Fitting a nanobody to an OsmC family protein

Let's begin with a lysine. It sits on a helix of our target, an OsmC family protein from a Bacillota bacterium, and side chains from several parts of the starting nanobody gather around it.

Here is the target: MDVNLKLNGAWFDAANAKGAKIKLGTGQEDGVSPMEAVLMAAGGCSGIDIVSILEKMRQPLEGLEIIVSGQRRENYPKYFQDIFIKYVLTGRLDADKVQRAIDLSLEKYCSVTNGLEPKAKITYEFVINNEGGFS

And here is the starting binder: QVQLQESGGGLVQAGGSLRLSCKASGIAVSDYMMTWYRQAPGKERELVALIDVLGKTETVDSVKGRFTISRDNVQNTVYLEMNNLKPEDTAVYYCNAHEVKIRYDYWGQGTQVTVSS

We number sequentially along each chain, with no antibody scheme, so that lysine is the target's Lys56. Every structure here is modeled, and every effect on binding is a prediction, not a measurement.

Round one is His98Tyr, in the binder's CDR3, and the predicted result is an improvement. The histidine hydrogen-bonds to the target's Ser52 and rests against its Lys56. Tyrosine does the same, but also lies against Ser52 and bonds to its backbone. The larger ring seems to cover this helix better, and we carry it forward.

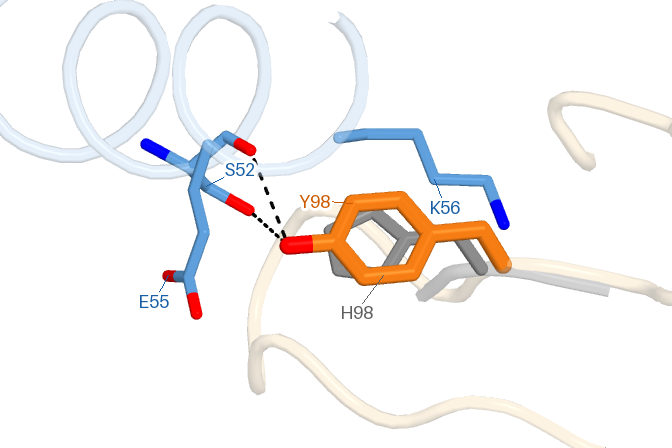
His98Tyr beside the target's Ser52, Glu55 and Lys56, with the old side chain gray, the new one orange and target residues blue. Only one of the repeated predictions is pictured each time, with dashes for its possible hydrogen bonds; the discussion ignores those that don't recur across predictions.

Round two pairs Glu58Asp in CDR2 with Asp105Tyr in CDR3. Compared with the best design so far, predicted affinity is about the same. The shorter aspartate gives up salt bridges to the target's Lys97 and Arg100, while the tyrosine trades a salt bridge to the target's Lys56 for packing. The binder's Thr35 and Leu50 also engage that lysine, perhaps offsetting the losses. We keep neither mutation.

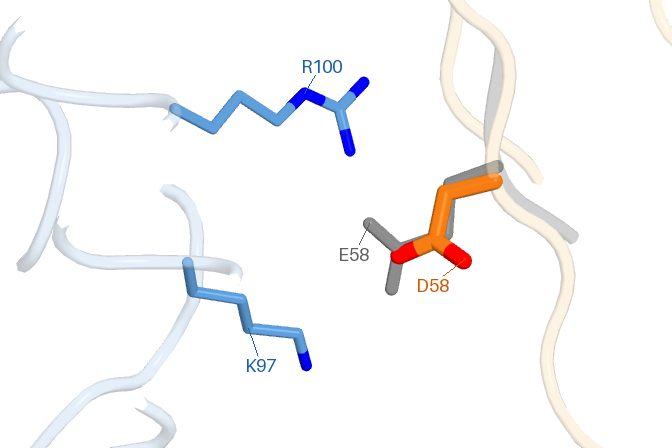
Glu58Asp with the target's Lys97 and Arg100.

Next, Thr57Glu in CDR2 leaves modeled affinity essentially intact. Threonine only grazes the target's Arg100, and glutamate finds no lasting partner, while a couple of contacts slip elsewhere. An opposite charge nearby does not guarantee a salt bridge. Threonine stays.

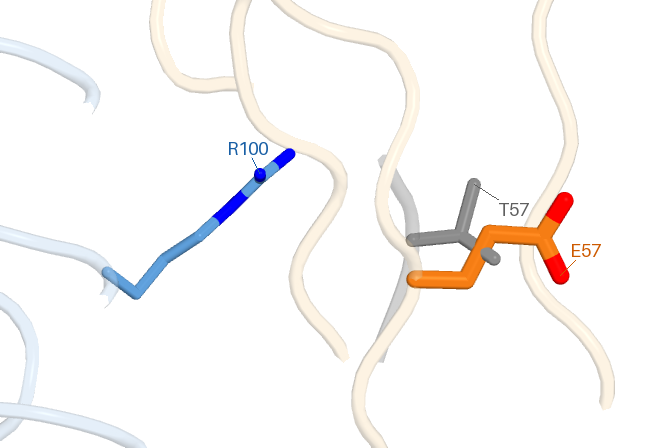
Thr57Glu near the target's Arg100.

Round four combines Asp52Ser in CDR2 with Lys101Pro in CDR3, and the prediction is a severe setback. The aspartate normally pairs with the target's Arg100 and touches Leu104; the lysine pairs with the target's Asp49 and both packs and hydrogen-bonds with Tyr109. With both replaced, the binder cannot be placed reliably. Lost charge pairs or a proline-distorted loop could be responsible, and we cannot separate them.

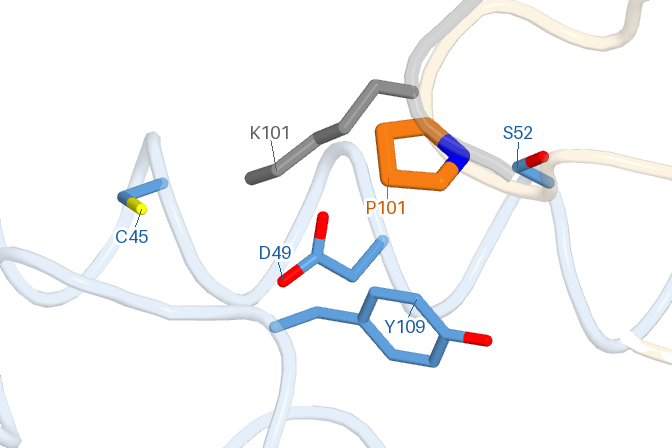
Lys101Pro, laid onto the earlier design's pose, with the target's Cys45, Asp49, Ser52 and Tyr109.

With Thr57Pro, the binder shows no real change in predicted affinity relative to the best design so far. Proline, like threonine, just brushes the target's Arg100. This side chain appears to matter little, and we leave it alone.

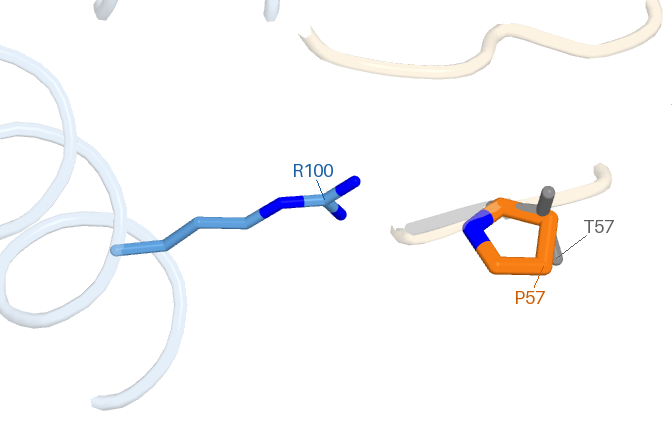
Thr57Pro near the target's Arg100.

In round six, Lys56Glu in the binder's CDR2 and Tyr98Trp together boost predicted affinity. Tryptophan preserves the tyrosine's contacts with the target's Ser52 and Lys56 and extends to Glu55. The glutamate still lies against the target's Arg100, though the backbone hydrogen bond there goes, as does the salt bridge from the binder's Glu58 to that arginine. The binder's Asp31 gains a backbone bond to the target's Tyr109. A broader ring could help, as could removing a positive charge beside an arginine. We carry both forward without crediting either alone.

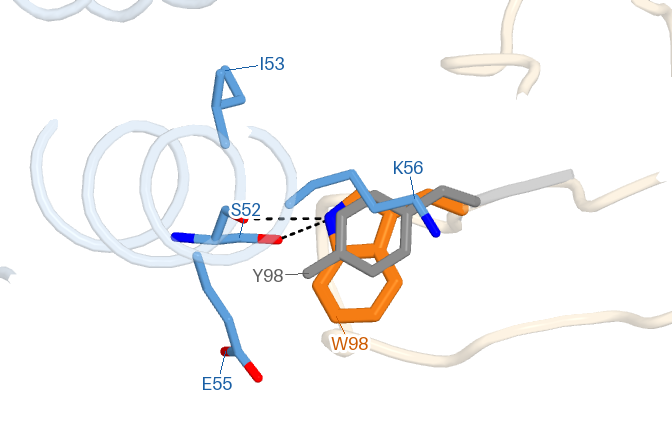
Tyr98Trp with the target's Ser52, Ile53, Glu55 and Lys56.

Round seven brings Asp31Phe in CDR1 with Glu58Tyr, a predicted setback. The acids form salt bridges with the target's Lys108 and Lys97, respectively, and Asp31 has that bond to Tyr109. The rings replacing them only skim Tyr109 and Lys97. These lysines seem to prefer acidic partners, though either mutation could account for the loss.

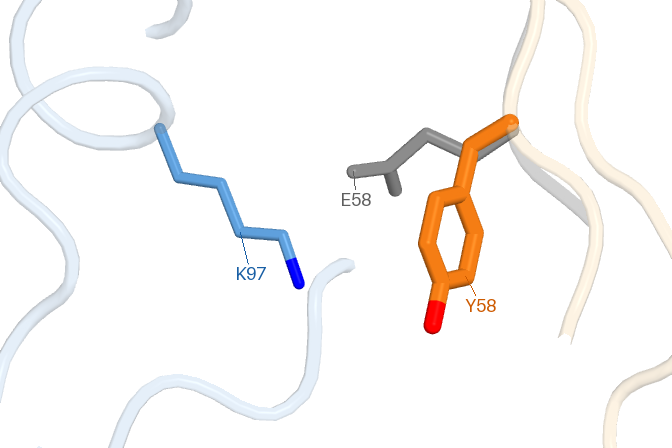
Glu58Tyr beside the target's Lys97.

Now take Thr35Tyr in CDR1 with Asp105Gly. Against the best design so far, this binder shows a large loss of predicted affinity. Tyrosine presses on the target's Lys56, which threonine scarcely reaches, and glycine abandons the salt bridge to it. Meanwhile the binder's Met33 loses its packing on the target's Lys56 and Met57, and Trp98 its packing on Ser52. Crowding or a looser CDR3 might explain this. The salt bridge alone is a doubtful explanation, since round two gives it up without net harm.

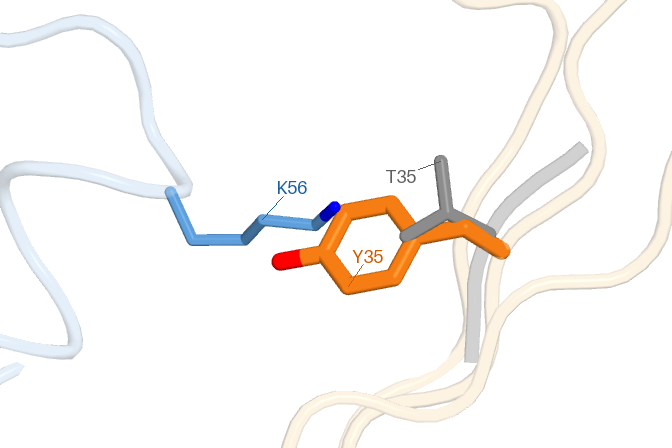
Thr35Tyr beside the target's Lys56.

Lys101Val, on its own, compromises modeled affinity. The lysine's salt bridge to the target's Asp49 and its contacts with Tyr109 disappear, and valine hardly reaches the target's Ile48 and Asp49. A long, positive side chain appears to suit this spot, which also fits round four.

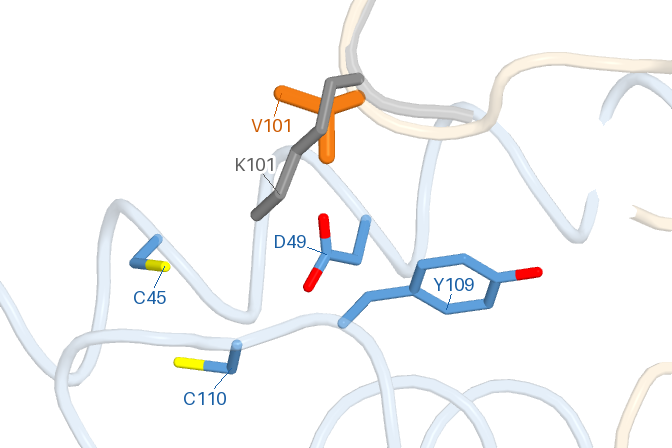
Lys101Val with the target's Cys45, Asp49, Tyr109 and Cys110.

Round ten, Ser30Tyr in CDR1, is predicted to be neutral. Both side chains make only glancing contact with the target's Lys108, so the added bulk seems to go unused. Serine stays.

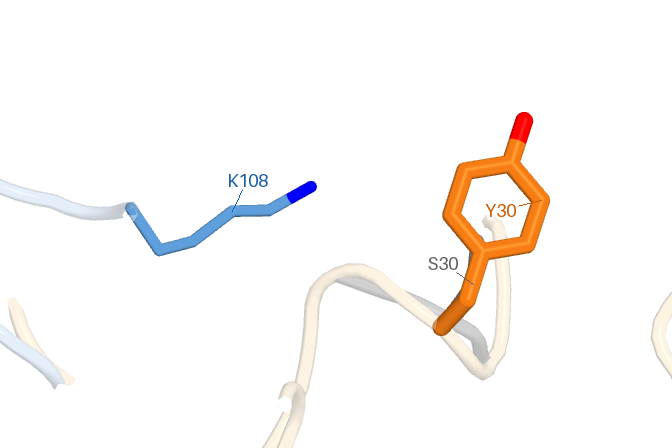
Ser30Tyr near the target's Lys108.

The binder carrying Asp105Asn roughly matches the best design so far in computed affinity. The salt bridge to the target's Lys56 becomes a hydrogen bond. With so many partners around that lysine, a neutral polar group is apparently enough. We retain the aspartate.

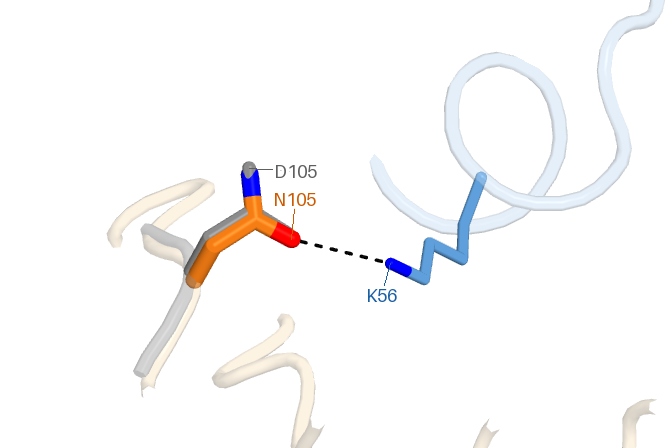
Asp105Asn beside the target's Lys56.

Val100Gly, in CDR3, severely compromises predicted affinity. Valine nestles against the target's Asp49, Ile53 and Tyr109, with a backbone hydrogen bond to Ser52. With glycine, no dependable model of the complex emerges. We can infer that valine both fills this space and steadies the loop.

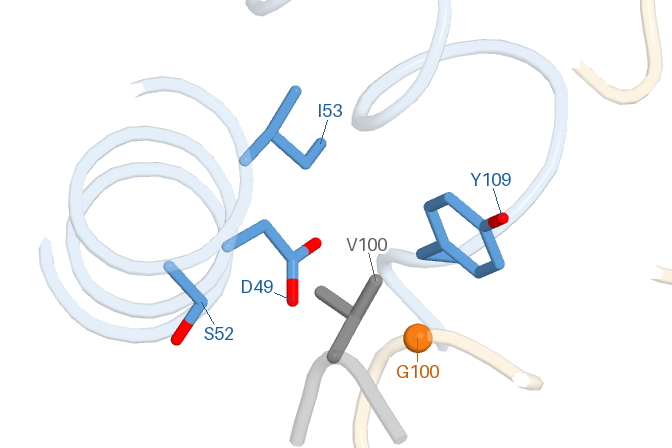
Val100Gly with the target's Asp49, Ser52, Ile53 and Tyr109.

Round thirteen joins Asp52Gln and Glu56Pro, both in CDR2, and comes out as a predicted setback. Glutamine loses the aspartate's salt bridge to the target's Arg100 and its close contact with Leu104, while proline still rests on the arginine. The binder's Glu58 regains its bridge to Arg100, but Met33, Tyr37 and Leu54 each lose some packing. Both variants lacking Asp52 fare poorly, which suggests it matters, although neither isolates it.

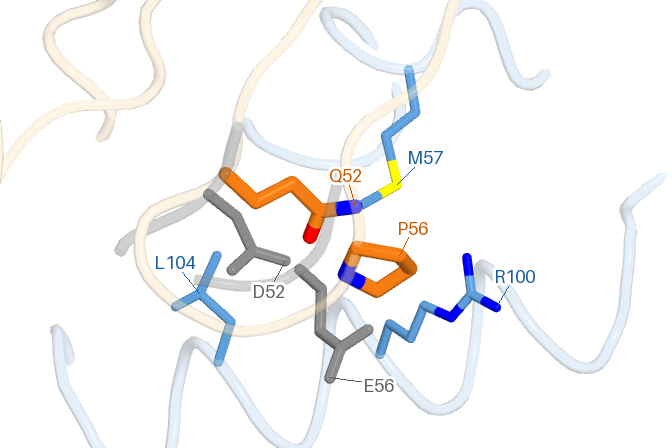
Asp52Gln and Glu56Pro with the target's Met57, Arg100 and Leu104.

With Tyr32Ile in CDR1, expected affinity falls below that of the best design so far. Tyrosine only brushes the target's Tyr109 and isoleucine has no stable contact, so direct contacts explain little. But look at its neighbors: Asp31 loses its backbone bond to the target's Tyr109, and Met33 its packing on the target's Lys56 and Met57. CDR2 gains polar contacts with the target's Arg100, evidently without compensating. The tyrosine may hold CDR1 in shape.

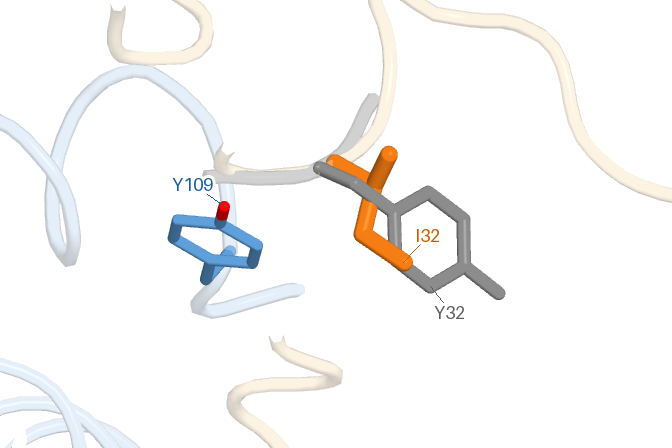
Tyr32Ile near the target's Tyr109.

Val53Ala, in CDR2, greatly boosts predicted affinity. Valine sits against the target's Lys108 and Tyr109, and alanine keeps only the lysine. The binder's Leu54 and Glu56 lose their packing on the target's Arg100, while its Met33 now reaches the target's Leu104. Those contacts do not readily explain so large a gain; perhaps the smaller side chain lets the surfaces settle together. We keep it.

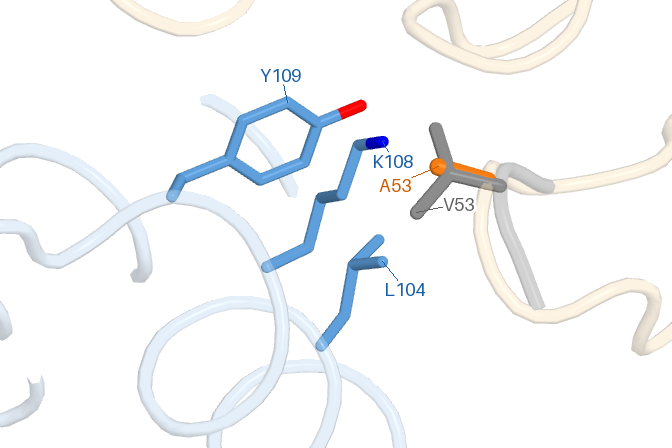
Val53Ala with the target's Leu104, Lys108 and Tyr109.

That gives us the overall best, carrying Val53Ala, Lys56Glu and His98Trp. Its interface is modeled with confidence, and its predicted binding is far better than at the start.

Here is its sequence: QVQLQESGGGLVQAGGSLRLSCKASGIAVSDYMMTWYRQAPGKERELVALIDALGETETVDSVKGRFTISRDNVQNTVYLEMNNLKPEDTAVYYCNAWEVKIRYDYWGQGTQVTVSS

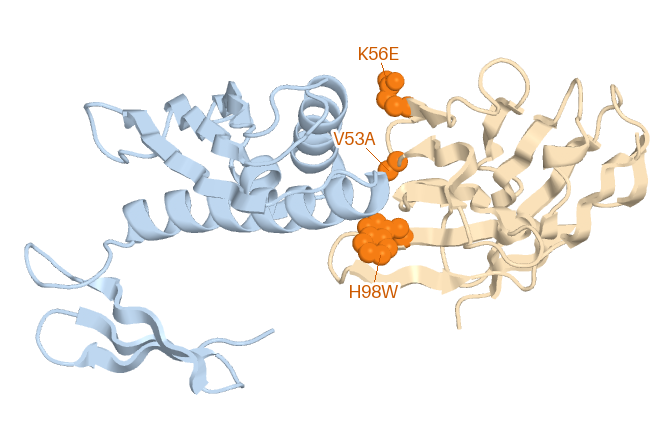
The final complex, with the target pale blue, the binder pale orange and side chains that differ from the start as orange spheres.

So what does this target want? Along its helix from Asp49 to Met57, the predictions favor a large, hydrogen-bonding aromatic at binder position 98, a compact hydrophobic residue such as valine at 100, and a long positive side chain at 101. The target's Lys56 stays surrounded by the binder's Met33, Tyr37, Asn96, Trp98 and position 105, where aspartate or asparagine serves.

Along the target's basic helix from Lys97 to Tyr109, they favor a small residue at binder position 53, supported by tyrosine at 32. Acids at binder positions 31, 52, 56 and 58 are also favored, though that evidence comes from paired mutations. The changes tried at 30 and 57 offer little. The models argue against glycine at 100, shortening 101, swapping the acids at 31 and 58 together for rings, and combining bulk at 35 with glycine at 105.